# Substitutions in a minibinder against a single-stranded DNA-binding protein

The target is a single-stranded DNA-binding protein from Bacteroidaceae.

Target sequence: MKRVNNFEITGNCVADARLHSFSTGKQKATFSVAVNYIYETTQEGEKKSVAEFFNVETWDKNVFDLIKKGAPLVVKGFRKGNLVNDKPYYYIVATSVEAFVPDPKEK

Starting binder: MSLEELLRRLREIMHALGGGIADEAERVIRENNELPEDVKRAMRRGAREIGIDPDALIRELEEVLRRRRAQ

All structures and binding effects here come from computation, not experiment.

## Mutant 1

Binder glycine 19, a loop residue with no steady target contact, changes to phenylalanine. Claim: this mutant and the parent (the best design so far, here the starting binder) bind about equally. True or false?

Prediction: True, about equally. The ring packs on target Thr30, Phe31, Asn55, Val56 and Tyr91, and the binder's Leu17 backbone hydrogen-bonds to Tyr91. Binder Ile50 loses target Trp59, which may offset these gains. The parent stays.

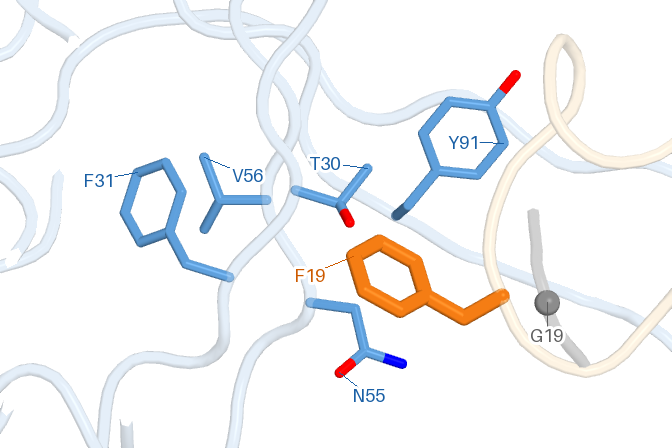
Glycine 19 to phenylalanine near target Thr30, Phe31, Asn55, Val56 and Tyr91, with the parent overlaid on the new pose (old side chain gray, new orange, target blue). The close-ups each come from a single predicted structure, whose polar contacts are dashed; the text counts only contacts that most of the models share.

## Mutant 2

Binder alanine 16, in helix 1, packs on target Phe22, and its backbone hydrogen-bonds to target Lys28. Does changing it to leucine strengthen or weaken the complex?

Prediction: Weakens it greatly, leaving no reliable pose. With the backbone so close to the target, there is probably little room beyond a methyl group. The parent stays.

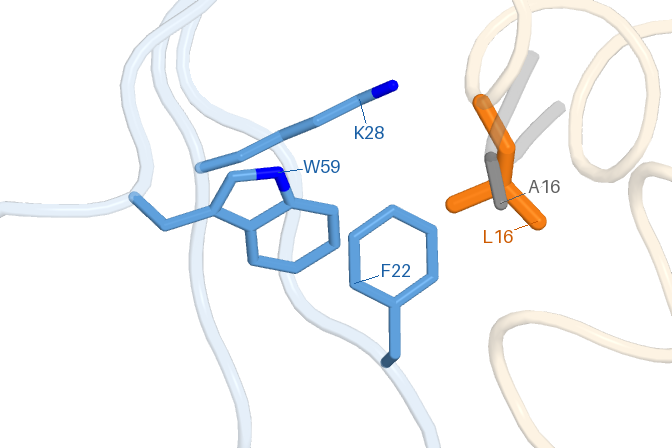
Alanine 16 to leucine, with target Phe22, Lys28 and Trp59.

## Mutant 3

The binder changes alanine 16 to valine, isoleucine 21 to leucine and glutamate 49 to lysine. Ala16 touches target Phe22 and Lys28, and Ile21 packs on target Asn82, Val84 and Tyr89. Glu49, in helix 3, contacts target Lys26 and Trp59 and forms a salt bridge with Lys80. Is binding lower or higher?

Prediction: Lower, and the pose is uncertain. Lysine facing target Lys80 could turn attraction into repulsion, and valine may crowd position 16, but neither effect is isolated. The parent stays.

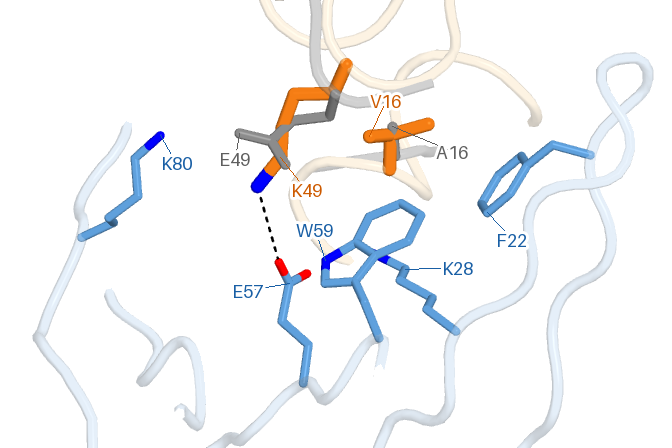
Glutamate 49 to lysine and alanine 16 to valine, with target Phe22, Lys28, Glu57, Trp59 and Lys80.

## Mutant 4

Binder glycine 51, in a loop, grazes target Thr24. Is changing it to leucine enhancing, neutral or detrimental for affinity?

Prediction: Strongly detrimental, with no dependable placement on the target. So slight a contact does not explain this; the loop after helix 3 may need a backbone shape that favors glycine. The parent stays.

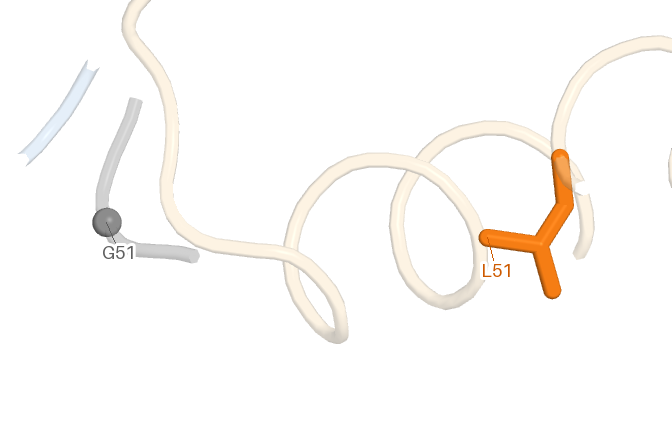
Glycine 51 to leucine, laid onto the parent's pose, with no target residue near enough to draw.

## Mutant 5

The binder changes histidine 15 to isoleucine, isoleucine 21 to tyrosine and isoleucine 50 to asparagine. The His15 backbone hydrogen-bonds to target Lys28, and Ile21 rests on target Asn82, Val84 and Tyr89. Ile50 packs on target Phe22 and Trp59, its backbone bonding to Thr24. Claim: mutant and parent bind about equally. True or false?

Prediction: False; the mutant binds far worse and has no trustworthy pose. Polar asparagine may suit the two aromatic rings poorly, though either other substitution could be responsible. The parent stays.

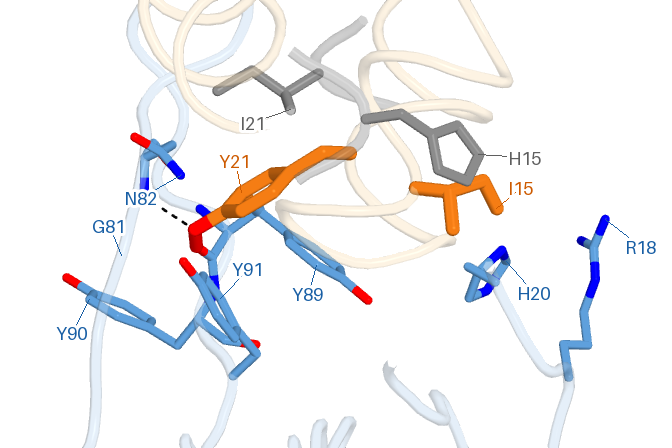
Isoleucine 21 to tyrosine and histidine 15 to isoleucine, with target Arg18, His20, Asn82, Tyr89 and Tyr91.

## Mutant 6

Binder glutamate 12, in helix 1, hydrogen-bonds to both the side chain and the backbone of target Ser23. Does changing it to arginine strengthen or weaken the complex?

Prediction: Weakens it, and the pose becomes doubtful. Glutamate accepts hydrogen bonds while arginine's side chain donates them, so the pairing with Ser23 is probably lost. The parent stays.

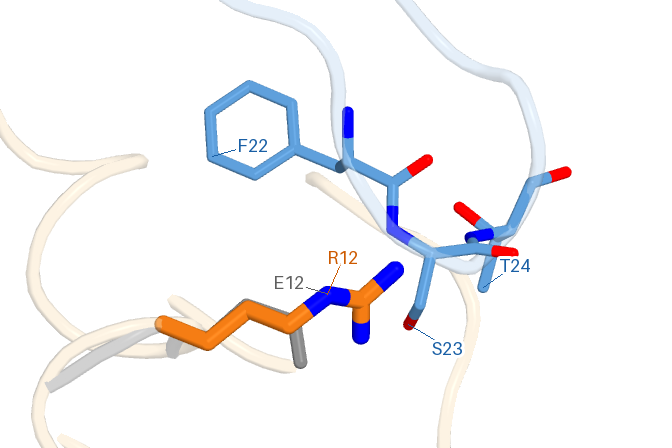
Glutamate 12 to arginine, laid onto the parent's pose, with target Phe22, Ser23 and Thr24.

## Mutant 7

The binder changes alanine 16 to valine, alanine 42 to leucine and arginine 45 to histidine. Ala16 meets target Phe22 and Lys28. In helix 3, Ala42 brushes target Val84, and Arg45 hydrogen-bonds to target Asn82 and the Gly81 backbone. Is binding lower or higher?

Prediction: Lower, with no clear pose. Histidine may be too short to make arginine's bonds, and either enlarged alanine could crowd the interface; the causes cannot be separated. The parent stays.

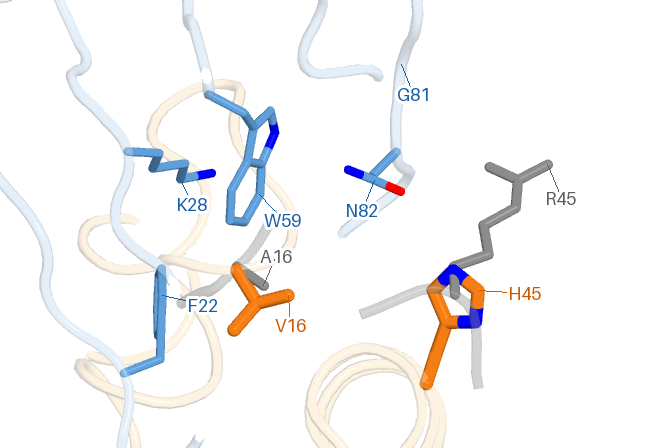
Alanine 16 to valine and arginine 45 to histidine, with target Phe22, Lys28, Trp59, Gly81 and Asn82.

## Mutant 8

The binder changes alanine 16 to arginine, arginine 45 to tyrosine and isoleucine 50 to leucine. On the target, Ala16 contacts Phe22 and Lys28, Arg45 contacts Gly81 and Asn82, and Ile50 contacts Phe22, Thr24 and Trp59. Is the effect on affinity enhancing, neutral or detrimental?

Prediction: Strongly detrimental, and the binder cannot be placed reliably. Every mutant enlarging position 16 has fared worse, consistent with a tight site, although the other substitutions may contribute here. The parent stays.

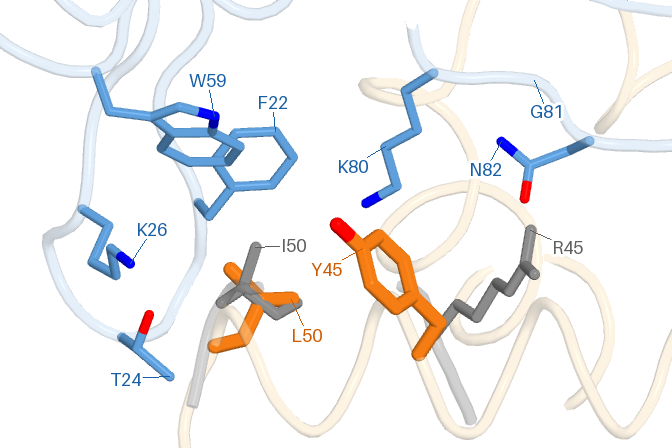
Arginine 45 to tyrosine and isoleucine 50 to leucine, laid onto the parent's pose, with target Phe22, Trp59, Gly81 and Asn82.

## Mutant 9

Binder valine 28, in helix 2, packs on target Asn85 and changes to alanine. Claim: mutant and parent bind about equally. True or false?

Prediction: True, about equally. Alanine only grazes Asn85, and binder Leu17 loses target Asn82. Meanwhile, binder Asp38 packs on target Val84, and the binder's Gly18 backbone bonds to target Tyr91. Valine's contact appears dispensable. The parent stays.

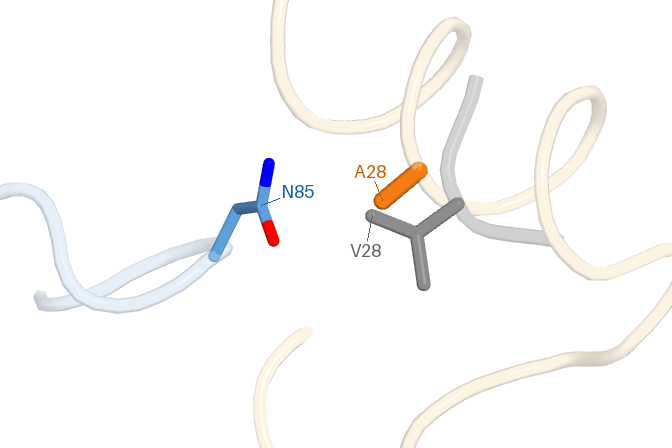
Valine 28 to alanine, with target Asn85.

## Mutant 10

Binder glycine 20, in the loop after helix 1, lightly touches target Tyr89. Does changing it to serine strengthen or weaken the complex?

Prediction: Does neither. Serine packs on Tyr89, so a side chain seems to fit, but the contact apparently adds little. The parent stays.

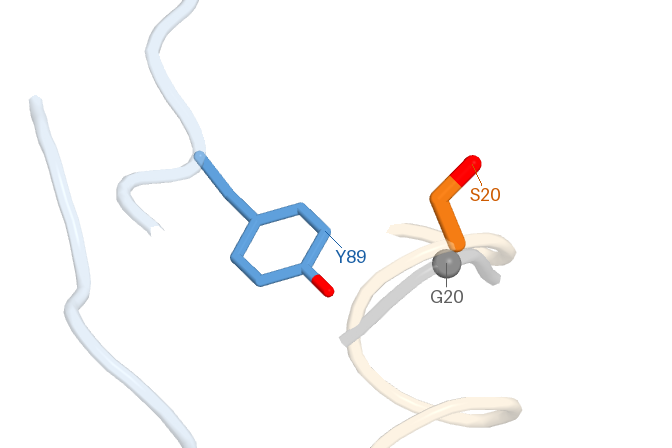
Glycine 20 to serine, with target Tyr89.

## Mutant 11

The binder changes isoleucine 21 to methionine, glutamate 24 to methionine and glutamate 34 to tyrosine. Ile21 packs on target Asn82, Val84 and Tyr89. Glu24, in helix 2, packs on target Val84, Asn85, Lys87 and Tyr89, with a hydrogen bond to Asn85 and a salt bridge to Lys87. Glu34, in a loop, has no steady contact. Is binding lower or higher?

Prediction: Lower, without a dependable pose. Methionine cannot form Glu24's salt bridge, a plausible cause that is not tested alone. The parent stays.

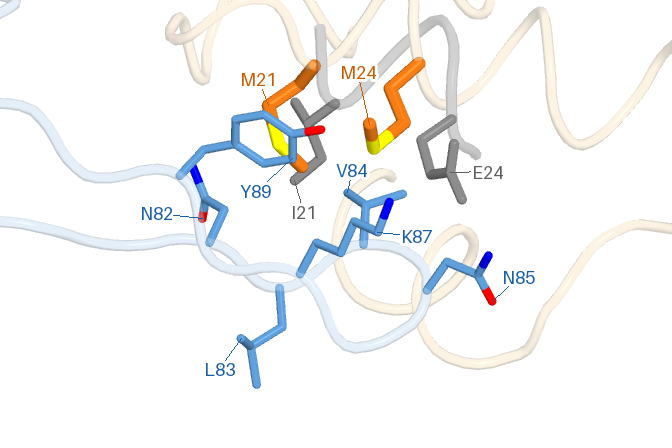
Glutamate 24 to methionine and isoleucine 21 to methionine, with target Asn82, Val84, Asn85, Lys87 and Tyr89.

## Mutant 12

The binder changes histidine 15 to phenylalanine, aspartate 38 to arginine and alanine 42 to glycine. His15 bonds through its backbone to target Lys28. In helix 3, Asp38 hydrogen-bonds to the target's Asn85 backbone, and Ala42 skims target Val84. Is the effect on affinity enhancing, neutral or detrimental?

Prediction: Strongly detrimental, and no convincing pose emerges. Arginine may forfeit aspartate's hydrogen bond, and glycine may loosen the helix, but no single substitution can be blamed. The parent stays.

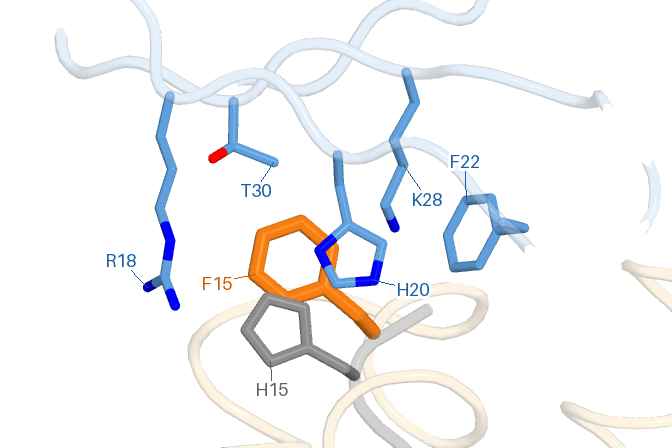
Histidine 15 to phenylalanine, with target Arg18, His20, Phe22, Lys28 and Thr30.

## Mutant 13

Binder isoleucine 21, the loop residue packed on target Asn82, Val84 and Tyr89, changes to valine. Claim: mutant and parent bind about equally. True or false?

Prediction: True, about equally. Valine keeps only the Tyr89 contact, suggesting that isoleucine's extra reach contributes little. The parent stays.

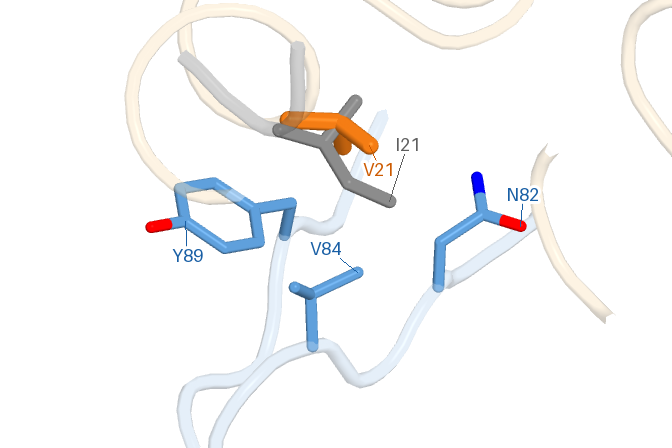
Isoleucine 21 to valine, with target Asn82, Val84 and Tyr89.

## Mutant 14

Binder glycine 20, which grazes target Tyr89, changes to leucine. Does this strengthen or weaken the complex?

Prediction: Does neither. Leucine packs on Tyr89, as serine does. Since polar and hydrophobic side chains fare alike, this position probably lies at a permissive edge of the interface. The parent stays.

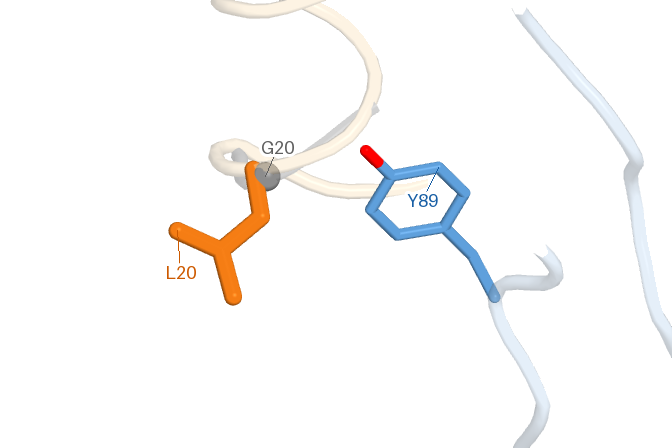
Glycine 20 to leucine, with target Tyr89.

## Mutant 15

The binder changes leucine 17 to alanine, glycine 19 to phenylalanine and isoleucine 21 to glycine. Leu17, at the end of helix 1, packs on target Asn82. Gly19 has no steady contact, and Ile21 packs on target Asn82, Val84 and Tyr89. Is binding lower or higher?

Prediction: Much higher. Phe19 packs on target Thr30, Phe31, Asn55 and Tyr91, the Ala17 backbone hydrogen-bonds to target Asn82 and Tyr91, and Gly21 only brushes target Val84 and Tyr89. The binder's Gly18 backbone gains a bond to target Lys28 as Ala16 loses its own, and binder Asp38 now packs on target Leu83 and Val84.

Phenylalanine alone is neutral in mutant 1, so the gain seems to need one or both smaller neighbors, which may let the loop settle against the target's strands. This mutant becomes the parent, carrying all three substitutions forward.

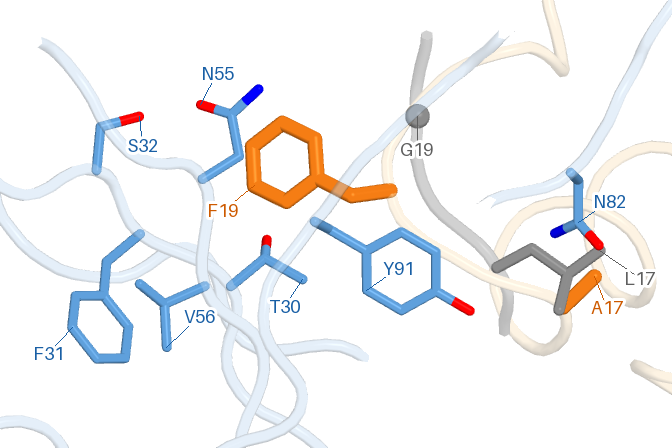
Glycine 19 to phenylalanine and leucine 17 to alanine, with the earlier binder overlaid on the new pose, near target Thr30, Phe31, Asn55, Asn82 and Tyr91.

## Mutant 16

Binder arginine 9, in helix 1, has no steady target contact. Is changing it to leucine enhancing, neutral or detrimental for affinity?

Prediction: Enhancing. Leucine makes no steady contact either. Binder Phe19 adds packing on target Val56, while binder Glu24 stops packing on target Asn85. These shifts do not clearly explain the gain, which may arise indirectly through the helix. This mutant becomes the parent, and Leu9 is carried forward.

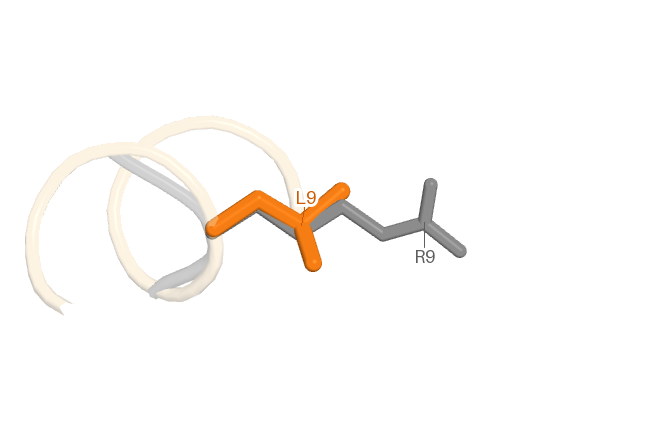
Arginine 9 to leucine, with no target residue near enough to draw.

## Mutant 17

The binder changes glutamate 12 to arginine, aspartate 38 to glutamate and valine 39 to threonine. Glu12 packs on target Phe22 and hydrogen-bonds to Ser23. Asp38 packs on target Leu83 and Val84 and bonds to the backbones of Asn85 and Asp86, close to the latter's like charge. Val39 grazes target Leu83, Val84 and Asn85. Claim: mutant and parent bind about equally. True or false?

Prediction: False; the mutant binds far worse, with no reliable pose. Arg12 is already unfavorable alone in mutant 6, and the longer Glu38 may also misplace its carboxylate. The parent stays.

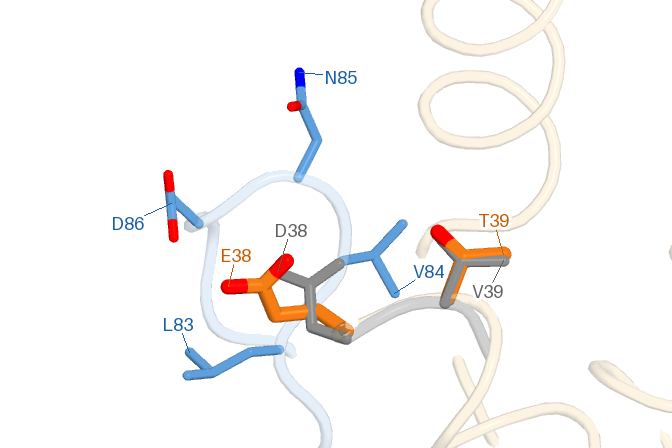
Aspartate 38 to glutamate and valine 39 to threonine, laid onto the parent's pose, with target Leu83, Val84, Asn85 and Asp86.

## Mutant 18

The binder changes glycine 18 to asparagine, arginine 27 to serine and valine 39 to arginine. The Gly18 backbone hydrogen-bonds to target Lys28. Arg27, in helix 2, lies near the like charge of target Lys87, and Val39 skims target Leu83, Val84 and Asn85. Does this strengthen or weaken the complex?

Prediction: Weakens it greatly, and the pose shifts. Asn18 hydrogen-bonds to target Lys28, Glu57 and Asn82 and packs on Tyr89 and Tyr91, while Ser27 and Arg39 make no steady contact. Binder Glu12, His15 and Ala16 gain contacts, but Phe19 loses target Thr30, Phe31 and Asn55. The new bonds may come at the cost of displacing that ring, though no substitution is isolated. The parent stays.

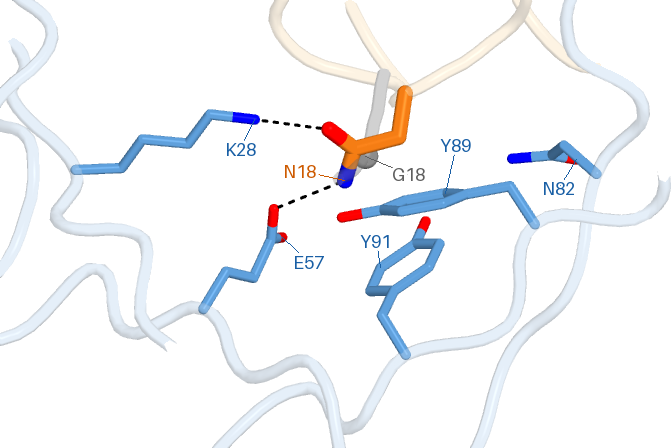
Glycine 18 to asparagine, with target Lys28, Glu57, Asn82, Tyr89 and Tyr91.

## What the predictions favor

The best design is mutant 16, which carries arginine 9 to leucine, leucine 17 to alanine, glycine 19 to phenylalanine and isoleucine 21 to glycine. Its interface is modelled with confidence, and it is predicted to bind far better than the starting binder.

Final binder: MSLEELLRLLREIMHAAGFGGADEAERVIRENNELPEDVKRAMRRGAREIGIDPDALIRELEEVLRRRRAQ

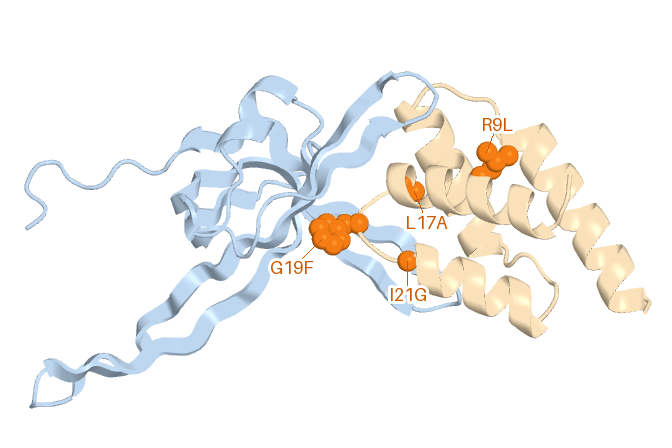
The final complex, with the target pale blue, the binder pale orange and the side chains that differ from the start as orange spheres.

The predictions favor an aromatic ring at binder position 19, against target Thr30, Phe31, Asn55, Val56 and Tyr91, together with small residues at 17 and 21. Alanine at 16 fits against target Phe22, and the backbones of Ala17 and Gly18 supply hydrogen bonds to target Asn82, Tyr91 and Lys28. Leucine at 9 helps without steady contact, while positions 20 and 28 tolerate the changes tried in the starting binder.

Around this center, binder Glu12 accepts hydrogen bonds from target Ser23, Glu24 and Glu49 pair with target Lys87 and Lys80, and Asp38 bonds to the target backbone at Asn85 and Asp86. Binder Arg45 reaches target Gly81 and Asn82, and hydrophobic Ile50 covers target Phe22 and Trp59. Keeping these side chains is favored, although only Glu12 is tested alone.

The predictions argue against enlarging binder Ala16, reversing the charge at 12, putting leucine in place of Gly51, and adding contacts that pull Phe19 from its site.